# Designing a minibinder against a nucleotidyltransferase substrate binding protein

The target was a nucleotidyltransferase substrate binding protein, or possibly one domain of it, from the endosymbiont GvMRE of Glomus versiforme.

Target sequence: MPRYILDGELDIEHLISARDFLAEALQEAETKLEIAGTIQAFEVCYELTWKTLKKVLFAYGVEASSARETFRLAAQQGWISNPKTWFVYLKKRNITVHEYQEQIMEKVYPVLPQFLKNLNSLIKKLEKL

Starting binder: EESSSVSLKEVLKKMMKKLSRAHEAGNPQIVEDIYQIFDILEDQVDSGDDIDLDEFFELLEKL

The two are predicted to dock like this:
Amino acid sequence: MPRYILDGELDIEHLISARDFLAEALQEAETKLEIAGTIQAFEVCYELTWKTLKKVLFAYGVEASSARETFRLAAQQGWISNPKTWFVYLKKRNITVHEYQEQIMEKVYPVLPQFLKNLNSLIKKLEKL
Amino acid sequence: EESSSVSLKEVLKKMMKKLSRAHEAGNPQIVEDIYQIFDILEDQVDSGDDIDLDEFFELLEKL
């Protein structure tokens, strides 16, 4: 089901859907491959988050050219409380691209519950737009 | 506009179930096939293009 914000200009259904799966995966994943699938869900959530924020910023006349700039500008708009928190997730996403699975499990997986909490808060703010 | 009858959550959930089943069966070819499907999905998410979720769900069903 579509989830429109900005008076019908932007559908955030994919972001919400990916968030819902990440929440379910964090509750249920037990095997090494299921945990790898959970990491992939994080990657999808992360990309959809900053791309969605970039589109919202653009609708407000603000152009962002990178994920880091997007989070900084979103904080200035009040949609996230602290851009440094999201800079942590930017670094974690880079680890999923560059590191082996064991390093990803050590450095990325433990932060995903808190990432989910921050994503839930952001989605609630976006839904009011 | 909008359009898929299958949600992204449903695709990701099917992918995780298929990974779990392939792992239990000791079938590394299915595991590899699932990761290849995920790479394509991630590319579409990254590009911001429309995502054909029905097509991804059908691909996963066939595994």
């Amino acid at each position: 089901m579509p989830r429109y914000i900005l008076d019908g200009e932007l559908d955030i259904e994919h972001l919400i859907s990916a968030r819902d799966f990440l929440a379910e995966a964090l509750q249920e994943a037990e095997t090494k491959l299921e945990i790898a699938g959970t990491i992939q869900a994080f990657e999808v959530c992360y990309e959809l988050t900053w791309k969605t924020l970039k589109k919202v910023l653009f609708a407000y006349g603000v152009e962002a050219s990178s994920a880091r700039e997007t989070f900084r500008l979103a904080a200035q708009q009040g949609w996230i409380s602290n851009p440094k928190t999201w800079f942590v997730y930017l670094k974690k996403r880079n680890i999923t691209v560059h590191e082996y699975q064991e390093q990803i499990m050590e450095k990325v997986y433990p932060v995903l519950p808190q990432f989910l909490k921050n994503l839930n808060s952001l989605i609630k703010k976006l839904e009011k737009l | 506009e909008e359009s898929s009858s299958v949600s992204l959550k449903e695709v990701l959930k099917k992918m995780m179930k298929k990974l779990s089943r392939a792992h239990e069966a000791g079938n590394p070819q299915i595991v590899e096939d699932i990761y290849q499907i995920f790479d394509i999905l991630e590319d579409q998410v990254d590009s911001g293009d429309d995502i054909d979720l029905d097509e991804f769900f059908e691909l996963l069903e066939k595994l």

Every structure and outcome here reflects a computational prediction of the interface, rather than a laboratory measurement.

## 1. K9R and I51A

We begin with K9R in the binder's first helix and I51A in a loop, which made a poorer predicted binder. Neither this design nor the starting one had a reliable placement on the target, so contacts could not explain the difference. The start remained the reference, our best design so far.

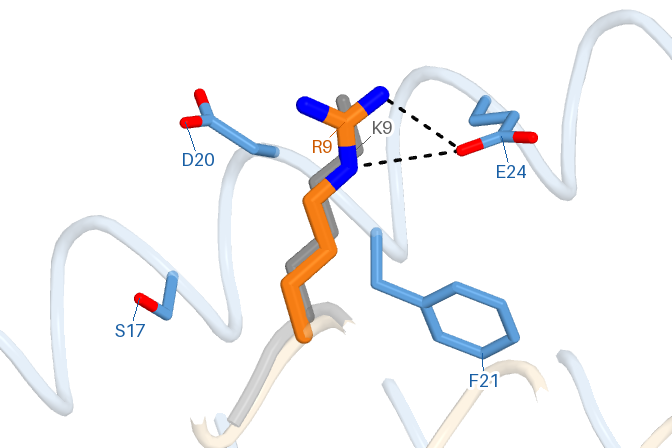
K9R beside target S17, D20, F21 and E24, with the old side chain gray, the new one orange and target residues blue. These views use one predicted model apiece and draw its polar contacts as dashes; only those that persist from model to model count as bonds in the text.

## 2. L8Y and I51T

Swapping in L8Y and I51T was also predicted to be deleterious. The first helix gained an aromatic ring and the loop a small polar group, but the binding position stayed too uncertain to say which mattered. Both swaps were dropped.

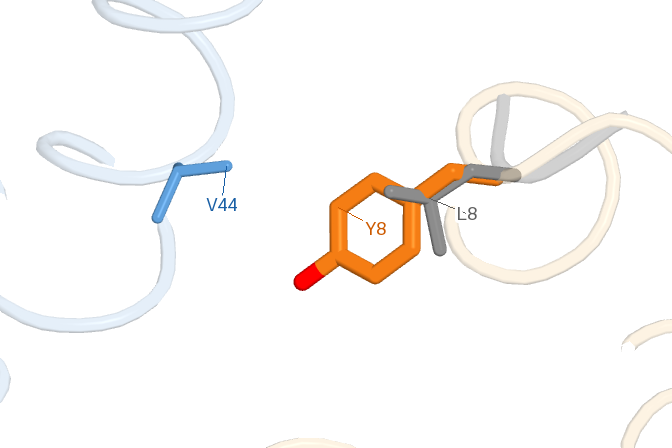
L8Y near target V44, with the old binder superimposed on the new pose.

## 3. D46S

With D46S alone, in the second helix, the modelled interface improved. The binder now had a credible pose, with a backbone hydrogen bond between S46 and target K51. Target E47 lay nearby, so removing the aspartate may have relieved a repulsion between negative charges. This design became the reference.

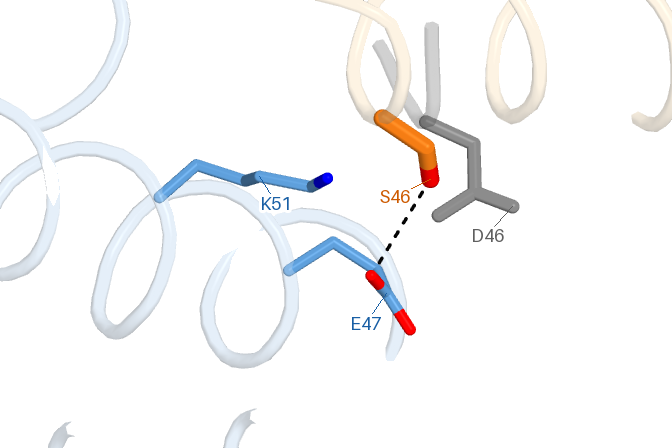
D46S with target E47 and K51.

## 4. L12K and F38Y

The pair L12K and F38Y was predicted to bind much worse. In the reference, binder L12 rested against target F21, and binder F38 against target Q40 and V44. Putting a charge and a hydroxyl into these nonpolar side chains' places left no dependable pose. Either could have been responsible, and neither was kept.

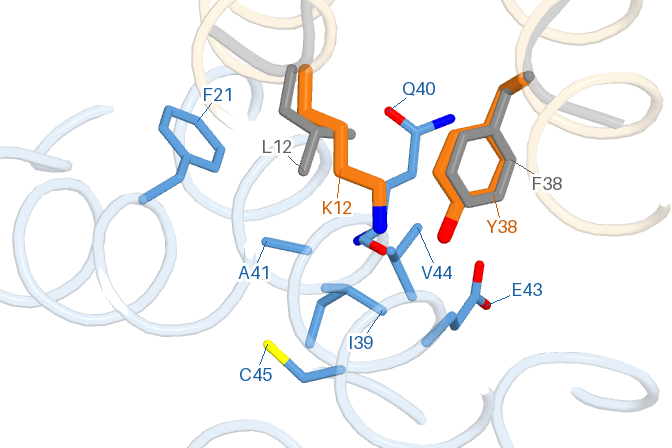
F38Y and L12K overlaid on the earlier pose, among target F21, Q40, V44 and their neighbors.

## 5. H23W, F38Y and V45Y

Under H23W, F38Y and V45Y, the modelled interface deteriorated sharply. Binder H23 had touched target L33, while V45 had fitted against target V44 and L48. Every swap added bulk at an existing contact, so crowding might explain why the pose became uncertain. The reference stood.

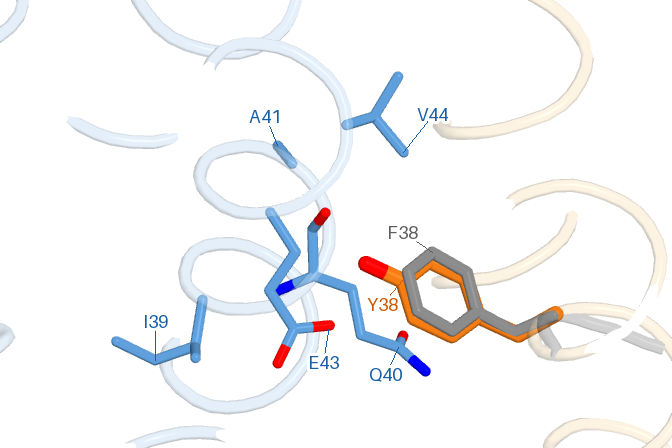
F38Y overlaid on the earlier pose, near target Q40, E43 and V44.

## 6. L12V and V45E

Next came L12V and V45E, giving a far poorer predicted binder, with no reliable pose. Valine shortened the side chain that had reached target F21. Glutamate put a negative charge where V45 had met the target's hydrophobic V44 and L48, close to its acidic E47. Both were plausible costs, and both swaps were discarded.

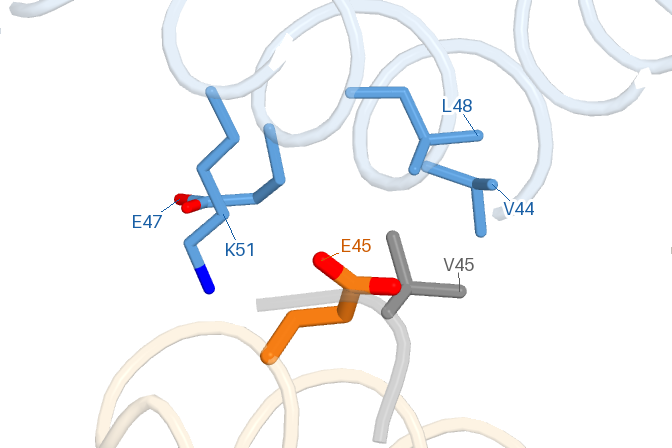
V45E with target V44, E47, L48 and K51.

## 7. L8K and Y35F

Combining L8K with Y35F was predicted to be strongly deleterious. Binder L8 had lain against target H14 and made a backbone hydrogen bond to S17, while binder Y35 had leaned on target Q40. The variant could not be placed with confidence. Lysine may have been costly to bury, although the missing tyrosine hydroxyl could also have mattered. We stayed with design 3.

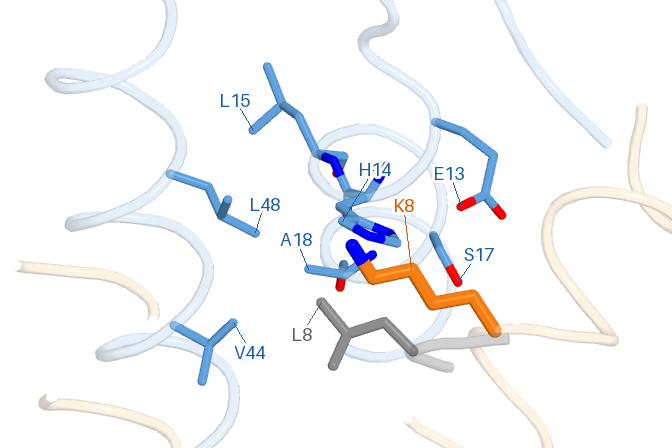
L8K overlaid on the earlier pose, with target H14, S17, A18 and surrounding residues.

## 8. E1Q and E42K

With E1Q and E42K, the design was predicted to bind much better. Binder E42, in the second helix, had formed a salt bridge with target R93, but sat close to the like charges of E43 and E47. Lysine instead formed a salt bridge with E43, packed against it and hydrogen-bonded to Q40. Binder V45 also gained contact with target E47, and binder L53 with H14.

At the binder's tip, previously free of steady contact, Q1 only grazed target Y4. The charge reversal was therefore the likelier explanation, though it was never tested alone. Both swaps entered the reference.

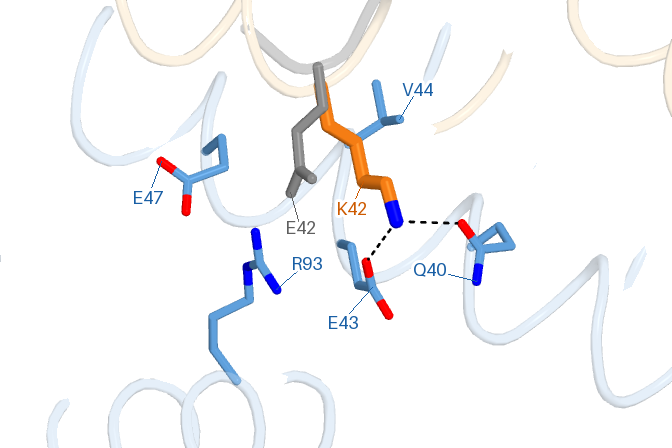
E42K with target Q40, E43, V44, E47 and R93.

## 9. K9A, K13R and H23E

The first-helix swaps K9A, K13R and H23E were together predicted to be beneficial. Binder A9 kept lysine's contacts with target S17 but gave up D20, F21 and a salt bridge to E24. Binder R13, like K13, lay on F21 and paired with E24. Binder E23 retained target L33 and added packing and a hydrogen bond with T31.

Elsewhere, binder S20 reached target E34 and binder V31 reached L33, while L53 lost H14. Better anchoring at the helix's far end might explain the gain. All three swaps were carried forward.

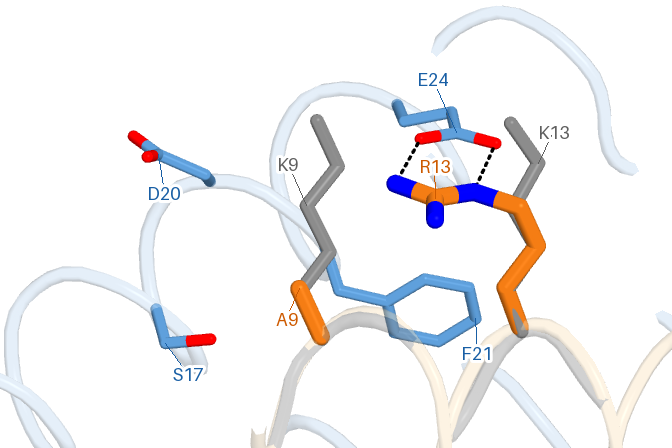
K9A and K13R beside target S17, D20, F21 and E24.

## 10. L8N, L12M and E23D

After L8N, L12M and E23D, the modelled interface deteriorated severely, and no trustworthy pose remained. Asparagine made the contact with target H14 polar, methionine reshaped the side chain resting on A18 and F21, and aspartate shortened the reach toward T31. Any of these could have loosened the first helix, so design 9 stayed the reference.

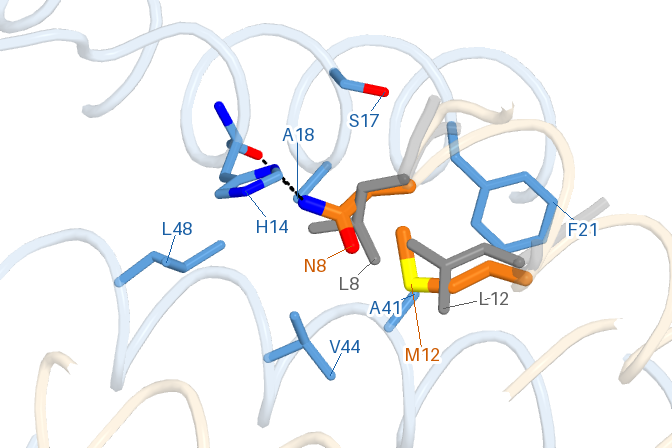
L8N and L12M near target H14, S17, A18 and F21.

## 11. F38H and L53I

F38H, together with L53I in the third helix, produced a much poorer predicted binder. Locally, things looked favorable: H38 kept contact with target Q40 and added a hydrogen bond to E43, and I53 settled more firmly on H14.

But binder K42 lost its hydrogen bond to Q40 and lay near the target's positive R93. Binder E23 stopped packing against T31, and V31 against L33. These wider changes probably outweighed the new contacts, and the swaps were dropped.

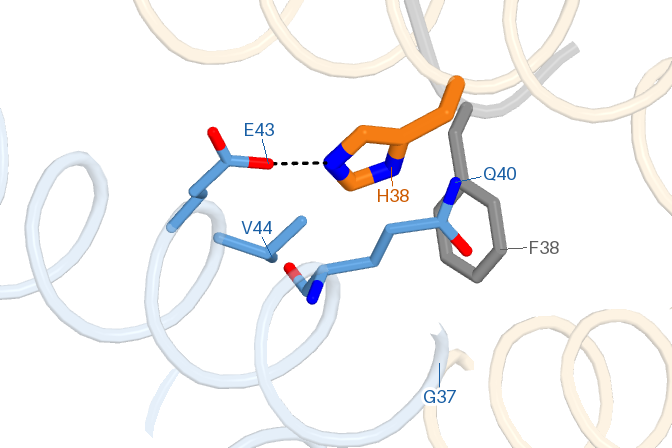
F38H with target G37, Q40, E43 and V44.

## 12. A9E, L19Y and E23P

The design carrying A9E, L19Y and E23P was predicted to bind worse. Binder Y19 extended from target L33 to G37 and Q40, hydrogen-bonding to Q40, while binder K42 lost its own bond to that residue. Binder E9 gained contact with F21 but brought negative charge near target D20 and E24, and P23 gave up T31. Repulsion and lost hydrogen bonds may have offset the extra packing. The reference was unchanged.

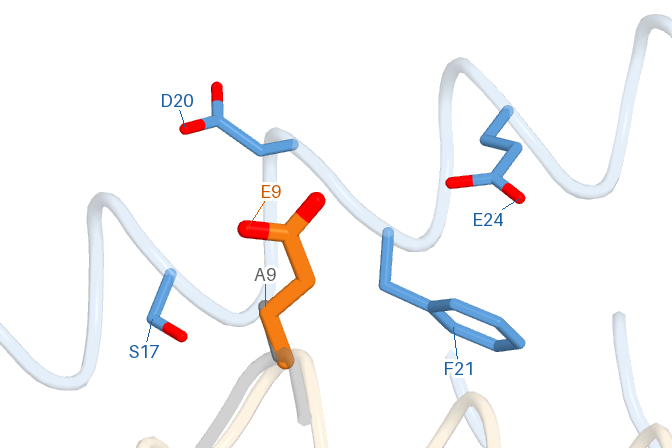
A9E beside target S17, D20, F21 and E24.

## 13. F38M and S47R

Two second-helix swaps, F38M and S47R, yielded a better predicted binder. Where F38 had pressed on target Q40, M38 only brushed Q40 and V44. Binder R47 lightly touched target K51, whereas serine had made no steady contact.

In the first helix, binder L8 gained target A18, and M15 gained G37 and Q40. Meanwhile, binder L19, S20 and I51 lost packing against L33, E34 and H14, respectively. Flexible methionine perhaps let the first helix settle differently, but the contacts gave no clear explanation. This became the reference.

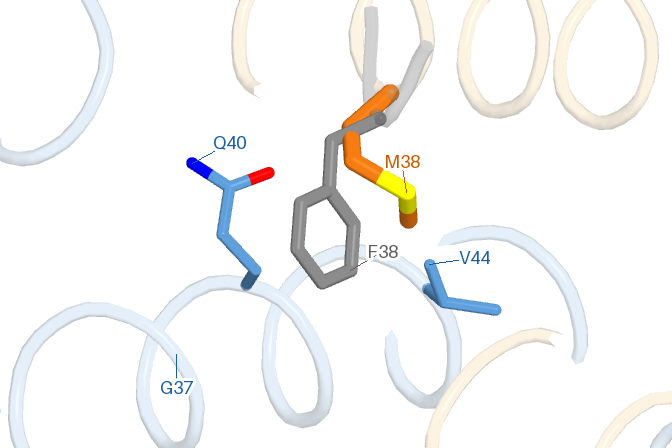
F38M with target G37, Q40 and V44.

## 14. A9K

Restoring lysine with A9K was predicted to be neutral. Binder K9 kept the contacts with target S17 and recovered D20, F21 and the salt bridge to E24. That pairing apparently added little, perhaps because binder R13 already engaged E24. It also suggested that K9A had not driven the gain in design 9. Alanine stayed.

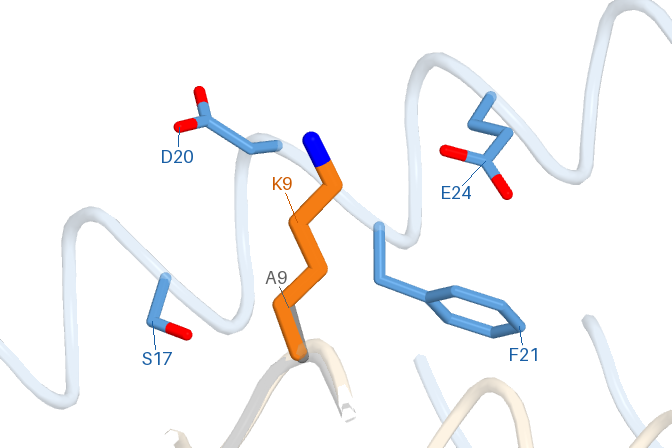
A9K beside target S17, D20, F21 and E24.

## 15. R13N and S46Q

R13N and S46Q left the predicted binding about the same. Binder N13 still touched target F21, without the salt bridge to E24. Binder Q46 traded serine's hydrogen bond to E47 for packing, and kept the backbone bond to K51. Binder L8 lost its bond to target S17, and L53 its contact with H14. None of the lost interactions seemed essential, but the reference was retained.

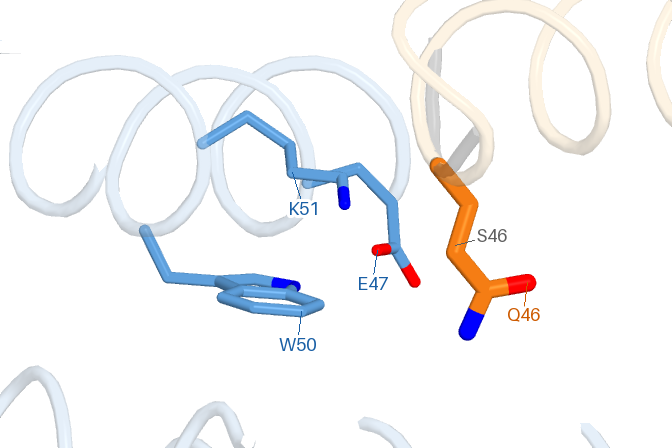
S46Q with target E47, W50 and K51.

## 16. S5G, E10D and I51L

With S5G, E10D and I51L, the modelled interface was essentially unchanged. Binder positions 5 and 10 made no steady target contact before or after. In the loop, L51 rested on target H14, which isoleucine had only grazed, to no evident benefit. These swaps were not kept.

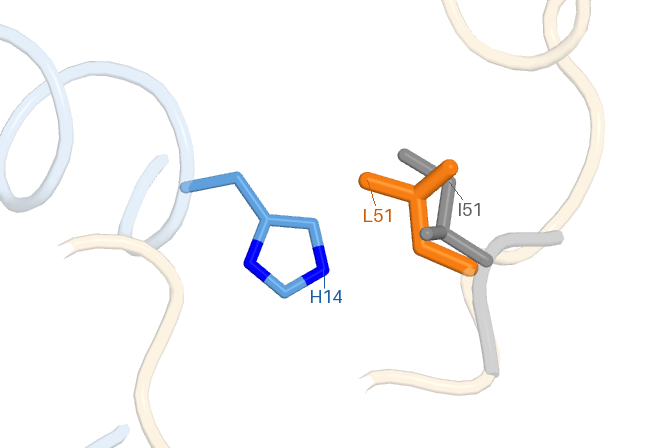
I51L beside target H14.

## What the target wants

The best overall was design 13, a far better predicted binder than the start, with a confidently modelled interface. It carried E1Q, K9A, K13R, H23E, F38M, E42K, D46S and S47R.

Final binder: QESSSVSLAEVLRKMMKKLSRAEEAGNPQIVEDIYQIMDILKDQVSRGDDIDLDEFFELLEKL

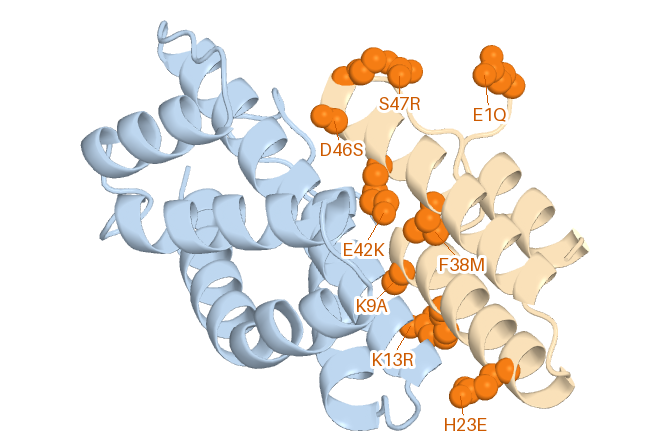
The final complex, with the target pale blue, the binder pale orange and side chains that differ from the start as orange spheres.

Along the binder's first helix, the predictions favored hydrophobic side chains: L8 and L12 against target H14, A18 and F21, and M15 and M16 around target G37. Toward that helix's end, binder S20 and E23 supplied hydrogen bonds to target E34 and T31.

On the second helix, they favored matching the target's acidic E43 and E47, with lysine at binder position 42 and an uncharged polar residue at 46. Binder Y35 rested on target Q40, and the small, nonpolar V45 on E47 and L48. Methionine appeared to suit position 38, while binder positions 9, 13 and 51 tolerated some variety.

The predictions argued against acidic residues at binder positions 42 and 46, and probably at 9 and 45. Designs that replaced L8, L12 or V45, or put tyrosine or histidine at 38, all fared worse, though those swaps never came alone. Extra contacts by themselves did not ensure a better predicted binder, especially when others were lost elsewhere.